The starting design is an antibody Fv set against a glutaredoxin domain-containing protein.

Target sequence: MSAREVKVYSTPTCPWCRKVKQFFEDNGIEYKDFNVAEDSAAREEMINKCKQLAVPTICIDGEVIVGFNEAQLKEKLGL

Starting design: VH: EVKLVESGGGLVKPGGSLKLSCTASGITLSTDTMSWVRQIPEKRLEWVASIEFLGVTHYPDSVKGRFTISRDNVRNILYLQMSSLRSEDTALYYCARLDDDSYWGQGTLVTVSS VL: DIVMTQAAFSNPVTLGTSASISCRSTKSEDDSYSDLIFYWYLQKPGQSPQLLIYQATKRASGVPDRFSSSGSGTDFTLRISRVEAEDVGVYYCAQDDQRRVTFGGGTKLEIK

Co-folded model of the target and the binder:
Amino acid sequence: MSAREVKVYSTPTCPWCRKVKQFFEDNGIEYKDFNVAEDSAAREEMINKCKQLAVPTICIDGEVIVGFNEAQLKEKLGL
Amino acid sequence: EVKLVESGGGLVKPGGSLKLSCTASGITLSTDTMSWVRQIPEKRLEWVASIEFLGVTHYPDSVKGRFTISRDNVRNILYLQMSSLRSEDTALYYCARLDDDSYWGQGTLVTVSS
Amino acid sequence: DIVMTQAAFSNPVTLGTSASISCRSTKSEDDSYSDLIFYWYLQKPGQSPQLLIYQATKRASGVPDRFSSSGSGTDFTLRISRVEAEDVGVYYCAQDDQRRVTFGGGTKLEIK
């Protein structure tokens, strides 16, 4: 059974990035956190593969969600 | 120590233009969302512009099309270009970071009067 | 557009007693499902605003525990126990909806 892949592109000081990570932790969702302020490869991935310039950007099994929307994330994750 | 210092305020006639600067030390402006907030004397605070980490900008309808926020990442300076100024734009303009650990400058006064 | 409403003045308080400051926001129809971050700021006379409360209930660094904030949805209350002379100033609520920030009109704390 393949695991769901959740990626978060974030910066450390972004309040909305902290909210999305807290939401995932509160709901037991495993995720990978990419600091795009310091990790240039992650930044290029967000820009070029996800086509996004804003944080947070969330990628769930290849689908891109921009910003924090609790209702949308719950629906996507079956919560 | 974080320090934000605004400059460029002054007296300008209606319809005129003015460019504000904010110099920063102790933080790197390019890694975070930065904002301009104005305060009309003895009245409410009003957010007027933000620029995100990778350059996405936001404005309220009251200034959209007239104000432009920008940033020089090499010199660590935030700018606010104001045009088509009106008397209601008269305010003290703050450079600020508005997050869980906020920083504000002392403000620079813009007066729009004939 | 969002409007954040505060009374312009608190009821005057005696030093050492408690004060409460309320803030109420409205939402446009399109904002009814938006997530929000809620803040309280204090502007002391002659100073720039300083953060008191972030994420609705959390105290900023260096803020005494006599400041607390409670509420839900669109209604929030800042409480100040044991008011001191240094607490004089204007208290602003603020709201971040990921695209814009909206400030309340400010409530001036008055001491008897």

Nothing here was assayed; all structures and binding effects are a model's predictions. Numbering is sequential along each chain. Binder residues are labelled heavy or light, and unlabelled residues are the target's.

In CDR-H2, heavy Phe53, Leu54 and Val56 cover a largely nonpolar patch including Val36, Ala37, Ile47 and Leu53. Heavy Asp32 hydrogen-bonds to Thr13, and CDR-H3 reaches the helical residues Pro15 and Arg18. CDR-L1 and CDR-L3 surround Trp16 and extend to Phe68 and Glu70.

## Mutant 1

Heavy F53H/D100G and light D35L replace, respectively, a ring lying against Thr11, Val36, Ala37 and Arg43, a salt bridge to Arg18, and a hydrogen bond to the Glu70 backbone. Following these edits, the target is predicted to be bound worse than by the parent. The pose shifts, and lost contacts with both arginines, Phe68 and Glu70 may all contribute.

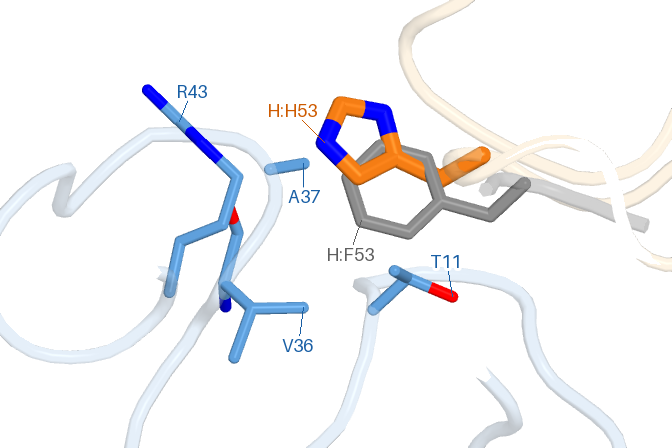
Heavy F53H (old side chain gray, new orange) is shown with target Thr11, Val36, Ala37 and Arg43 (blue). These views use one predicted model apiece and draw its polar contacts as dashes; some don't hold up in repeat predictions, and the text doesn't count them.

## Mutant 2

Heavy L54V shortens a leucine resting on Ile47 and Leu53, and light L36F enlarges one grazing Trp16 and Lys19. Against the parent, the pair likely loses on predicted binding. The phenylalanine adds little, and the valine, apparently too short, misses Ile47.

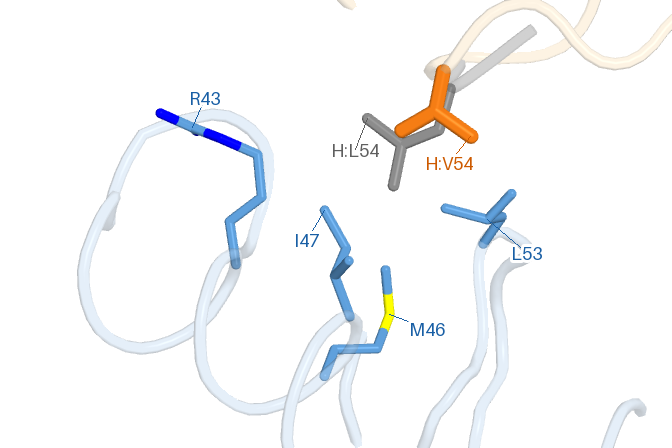
Heavy L54V is shown with target Arg43, Met46, Ile47 and Leu53.

## Mutant 3

Heavy F53Y adds a hydroxyl to the ring beside Arg43, and light D96E lengthens an acid hydrogen-bonded to Trp16. Computed binding is far worse than the parent's. No reliable pose emerges, so contacts cannot explain the drop.

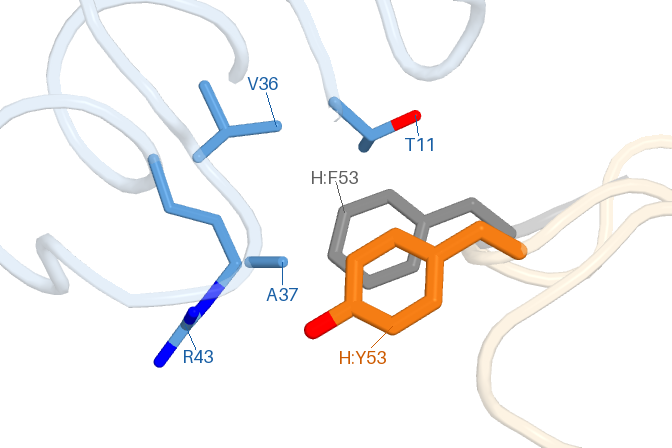
Heavy F53Y is shown with target Thr11, Val36, Ala37 and Arg43.

## Mutant 4

Heavy F53Y recurs beside Arg43, now with light L36I at the fringe of Trp16 and Lys19. The substitutions are about neutral for predicted affinity, and the parent stays. The tyrosine keeps the ring's packing and hydrogen-bonds to Arg43, while the isoleucine backbone bonds to Lys19. These bonds may merely replace bonds to water.

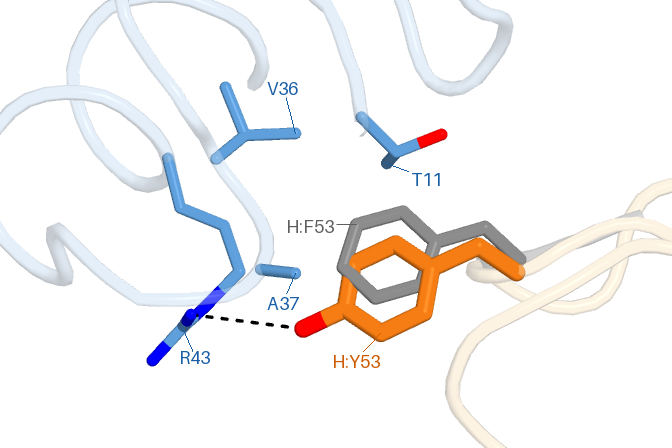
Heavy F53Y appears among target Thr11, Val36, Ala37 and Arg43.

## Mutant 5

Heavy L54P replaces the leucine on Ile47 and Leu53, and light I37R the isoleucine on Pro15, Trp16 and Lys19. Modelled binding strength seems far lower than the parent's. The pose is uncertain, but proline could distort CDR-H2 and arginine could repel Lys19.

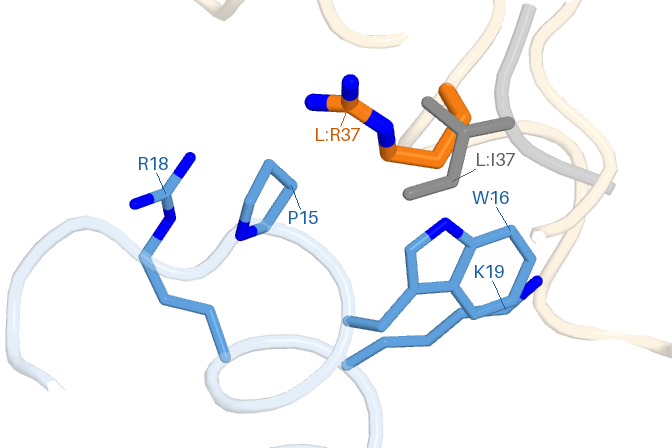
Light I37R is shown with target Pro15, Trp16, Arg18 and Lys19.

## Mutant 6

Heavy T31K replaces a threonine skimming Thr11 and Thr13, and light I37V trims the side chain on Pro15, Trp16 and Lys19. The target is expected to be bound better than by the parent, and both edits carry forward. In a shifted pose, the new lysine pairs with Glu38, the valine leaves Trp16, and light Asp31 pairs with Lys19. The added salt bridges plausibly help, though neither edit is isolated.

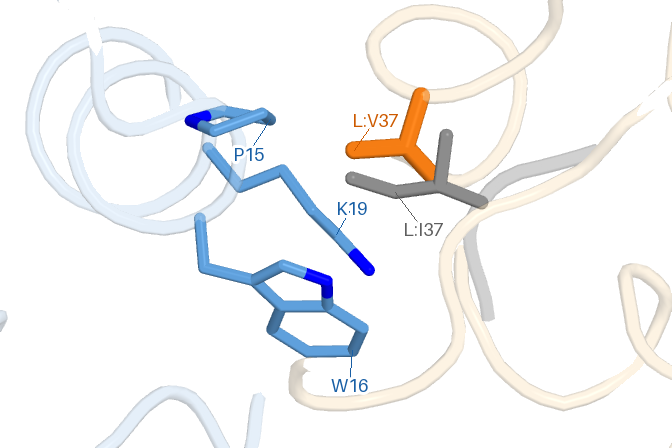
Light I37V is shown with target Pro15, Trp16 and Lys19.

## Mutant 7

Heavy V56F enlarges a valine on Leu53 and Ala54. Light Y33I removes a tyrosine that now lies against Lys19, Gln22, Phe23, Asp26, Phe68 and Glu70 and hydrogen-bonds to Asp26. Against the parent, the pair likely loses heavily on predicted binding. The phenylalanine keeps the valine's partners, but the isoleucine disengages and light Asp31 loses Lys19, suggesting that CDR-L1 has lost an anchor.

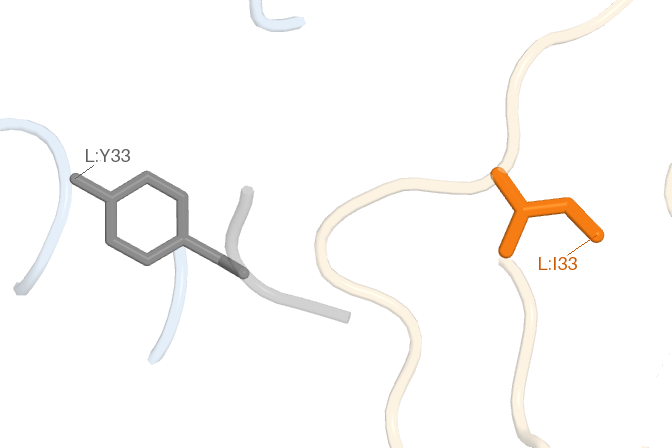
Light Y33I is shown with the old binder laid onto the new pose.

## Mutant 8

Heavy D99E lengthens an acid on Thr13, while light Y33G/D97P replaces the broadly packed tyrosine and an aspartate grazing Trp16. Computed binding is far worse than the parent's. No dependable pose results; losing the ring and altering two loop backbones are possible causes.

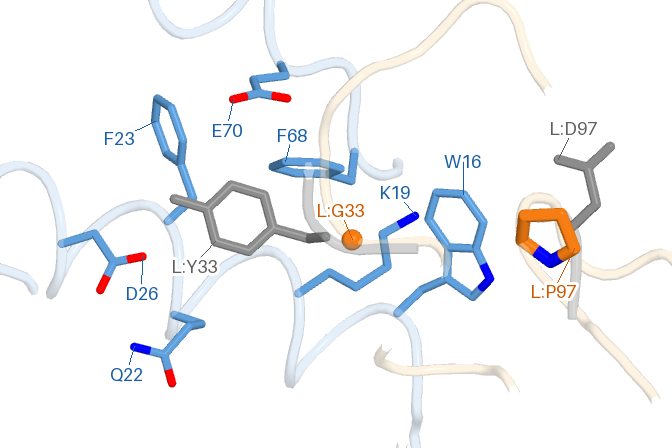
Light Y33G/D97P is laid onto the parent's pose, with target residues including Trp16, Phe23, Asp26 and Phe68.

## Mutant 9

Light D31F/Y33N/L36V replaces the acid paired with Lys19, the same tyrosine, and a leucine contacting Arg18, Lys19 and Gln22. The substitutions reduce predicted affinity. The phenylalanine and asparagine find no lasting partners and the valine only brushes the target, so CDR-L1 probably loses much of its hold on the helix.

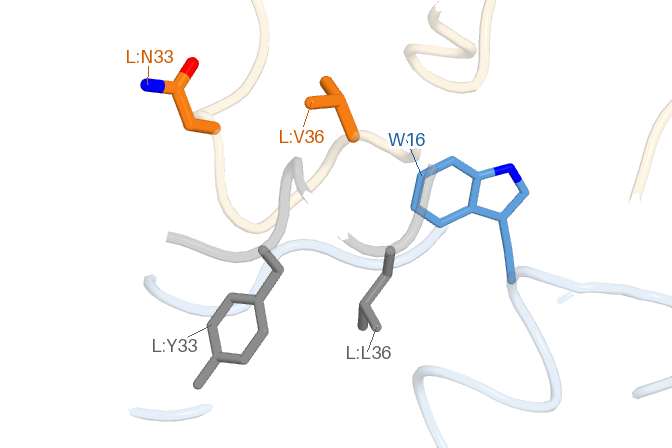
Light Y33N/L36V is shown with target Trp16, the old binder laid onto the new pose.

## Mutant 10

Heavy L54V shortens the leucine on Arg43, Ile47 and Leu53, and light D96W replaces Trp16's hydrogen-bonding partner. Modelled binding strength seems far lower than the parent's. The valine again misses Ile47, and the new tryptophan meets Pro15 without bonding to Trp16. Bulk appears a poor substitute for those polar contacts.

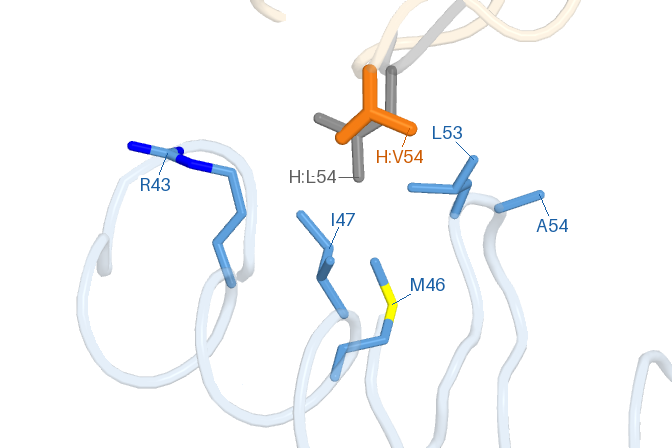
Heavy L54V is shown with target Arg43, Met46, Ile47, Leu53 and Ala54.

## Mutant 11

Heavy F53W/D99E enlarges the ring in the Val36 patch and the acid on Thr13. Following these edits, the target is predicted to be bound worse than by the parent. The tryptophan keeps the ring's partners, and the glutamate reaches Pro15 and hydrogen-bonds to Thr13. Heavy Asp32 loses its own bond to Thr13, possibly an unfavorable exchange.

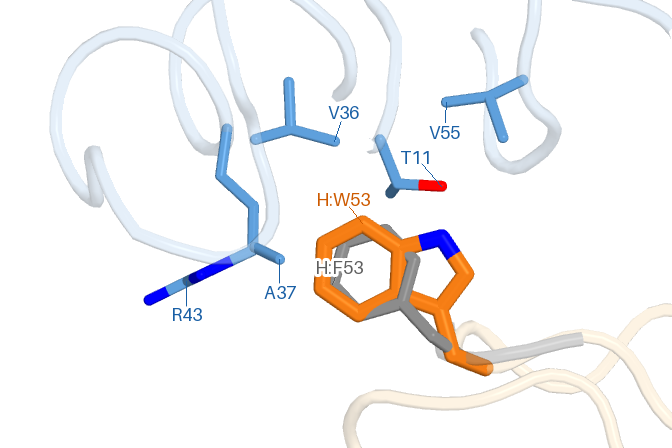
Heavy F53W is shown with target Thr11, Val36, Ala37, Arg43 and Val55.

## Mutant 12

Heavy D100T removes the acid paired with Arg18, while light S34F/L36R replaces a serine grazing Lys19 and the leucine on Lys19 and Gln22. Against the parent, this mutant likely loses on predicted binding. Heavy Asp99 takes over the salt bridge, and the phenylalanine adds little. The new arginine keeps the leucine's packing but loses a backbone bond to Arg18, and its charge may suit this basic stretch poorly.

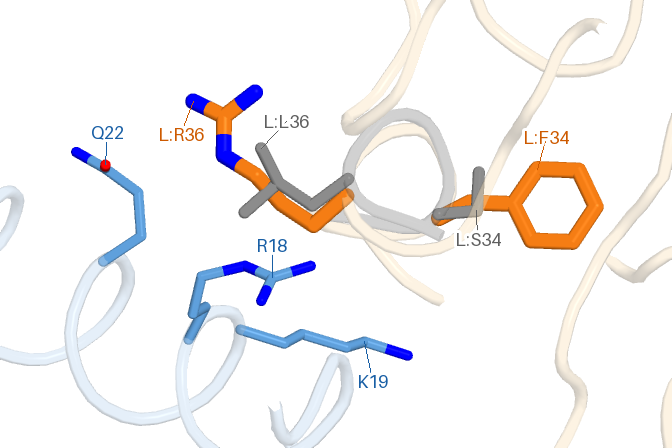
Light S34F/L36R is shown with target Arg18, Lys19 and Gln22.

## Mutant 13

Heavy D99T replaces the acid on Thr13, and light D30P one with no stable target contact. Computed binding is better than the parent's, and both edits are kept. Neither new residue engages much, but light Asp31 gains packing with Phe68 and Glu70, and light Val37 with Trp16. Proline may steady CDR-L1, although the edits are not separated.

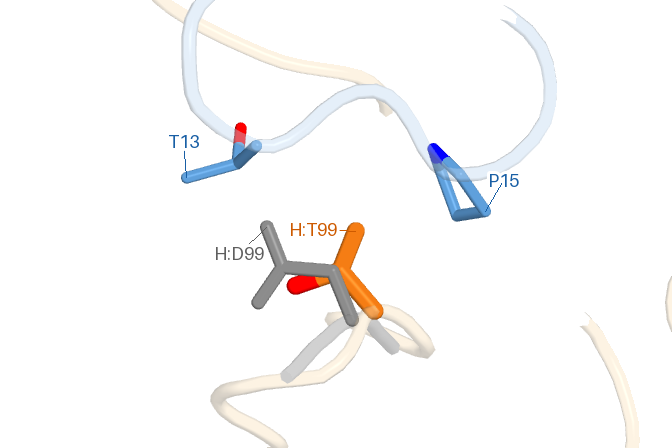
Heavy D99T is shown with target Thr13 and Pro15.

## Mutant 14

Light D31I/Y33A replaces the acid paired with Lys19 and the tyrosine bonded to Asp26, both also resting on Phe68 and Glu70. The substitutions greatly reduce predicted affinity. Both positions disengage, the pose shifts and light Ser32 loses its bonds to Glu70, suggesting that these loop contacts depend on one another.

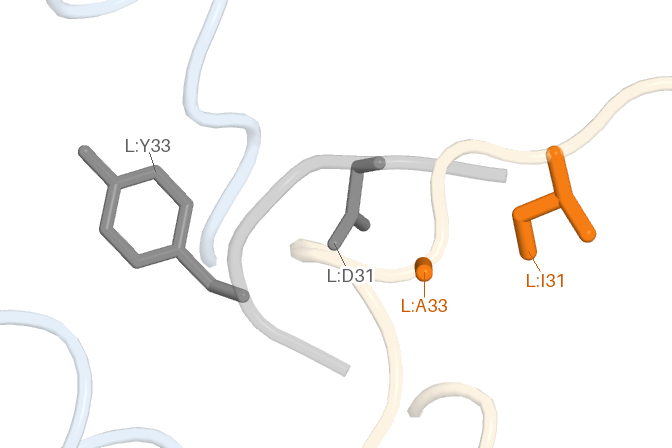
Light D31I/Y33A is shown with the old binder laid onto the new pose.

## Mutant 15

Heavy E52D/D100I changes a glutamate skimming Ala54 and the aspartate paired with Arg18. Modelled binding strength seems lower than the parent's. Isoleucine cannot form the salt bridge, heavy Leu54 leaves Ile47, and heavy Val56 leaves Leu53. Both charge pairing and packing probably matter.

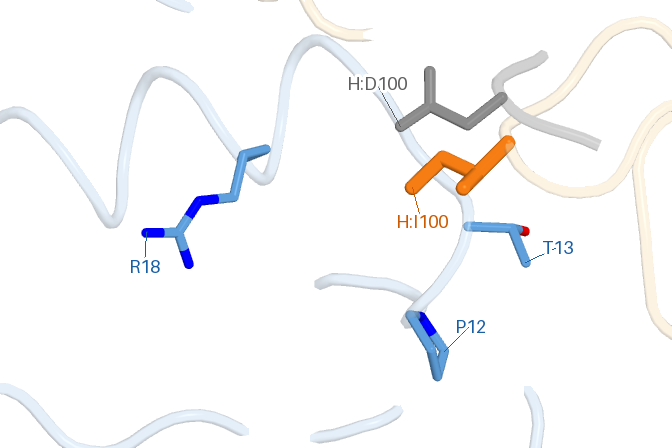
Heavy D100I is shown with target Pro12, Thr13 and Arg18.

## Mutant 16

Heavy D32W/F53R replaces Thr13's hydrogen-bonding partner and the ring in the Val36 patch. The target is expected to be bound far worse than by the parent. The tryptophan touches Thr13 without bonding. The arginine pairs with Glu38 but retains only Ala37 of the ring's partners, so a salt bridge apparently cannot offset these losses.

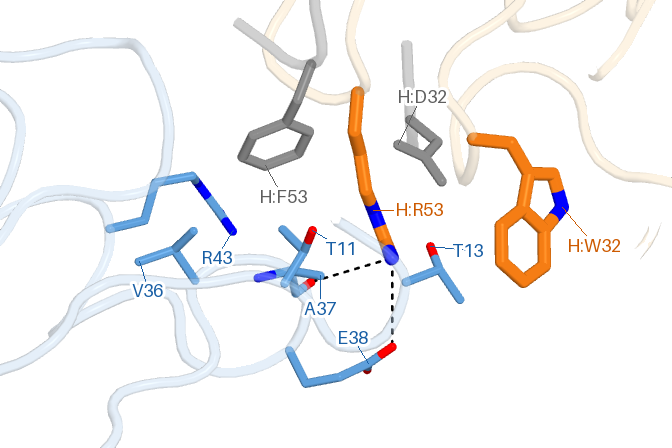
Heavy D32W/F53R is shown with target residues including Thr13, Val36, Ala37 and Glu38.

## Mutant 17

Heavy D100T and light D96E change the acids serving Arg18 and Trp16, respectively. Against the parent, the pair likely loses on predicted binding. The glutamate keeps a hydrogen bond to Trp16, but the threonine disengages and light Gln98 leaves Gly67 and Phe68. Either the missing charge or a disturbed CDR-L3 could be responsible.

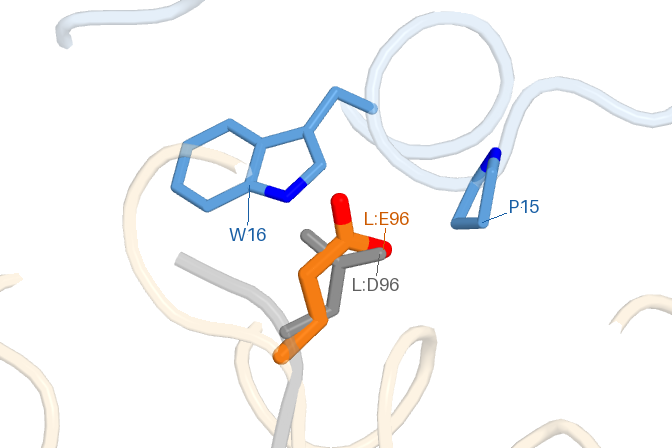
Light D96E is shown with target Pro15 and Trp16.

## Mutant 18

Heavy T99D reverts a threonine grazing Thr13 and Pro15, while light S34V/R99T replaces a serine skimming Lys19 and an arginine with no stable target partner. Computed binding is better than the parent's, and all three edits are kept. The aspartate rests on Pro15 and heavy Asp32 gains packing with Thr13. The light edits add no direct contacts, leaving the gain only partly explained.

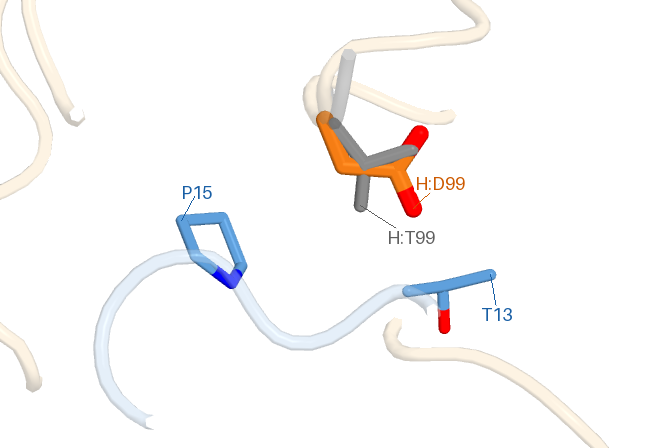
Heavy T99D is shown with target Thr13 and Pro15.

## The resulting design

Mutant 18 is the best overall and is predicted to bind far better than the start, from which it differs by heavy T31K and light D30P/S34V/I37V/R99T.

Final design: VH: EVKLVESGGGLVKPGGSLKLSCTASGITLSKDTMSWVRQIPEKRLEWVASIEFLGVTHYPDSVKGRFTISRDNVRNILYLQMSSLRSEDTALYYCARLDDDSYWGQGTLVTVSS VL: DIVMTQAAFSNPVTLGTSASISCRSTKSEPDSYVDLVFYWYLQKPGQSPQLLIYQATKRASGVPDRFSSSGSGTDFTLRISRVEAEDVGVYYCAQDDQTRVTFGGGTKLEIK

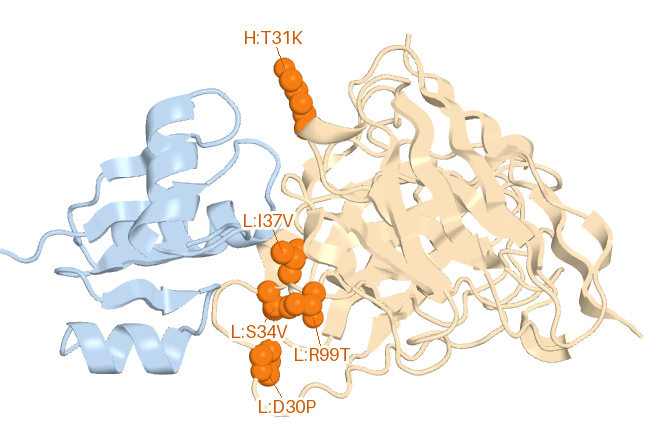
The final complex shows the target in pale blue, the binder in pale orange and side chains changed from the start as orange spheres.

The predictions favor a phenylalanine-sized aromatic at heavy 53 against Val36, Ala37 and Arg43, with leucine at heavy 54 to reach Ile47. They also favor tyrosine at light 33, spanning the Lys19–Asp26 helix face and Phe68, supported by aliphatic residues at light 36 and 37. Aspartates suit heavy 32 for Thr13, heavy 100 for Arg18, light 31 for Lys19 and light 96 for Trp16, while light Ser32 and Gln98 add hydrogen bonds to Glu70 and the Phe68 backbone.

Because edits always come in groups, these preferences are inferences. They argue against removing either ring, shortening heavy Leu54, replacing those four aspartates, or placing positive charge beside Lys19. Predicted gains come from peripheral or conservative edits that leave these anchors in place.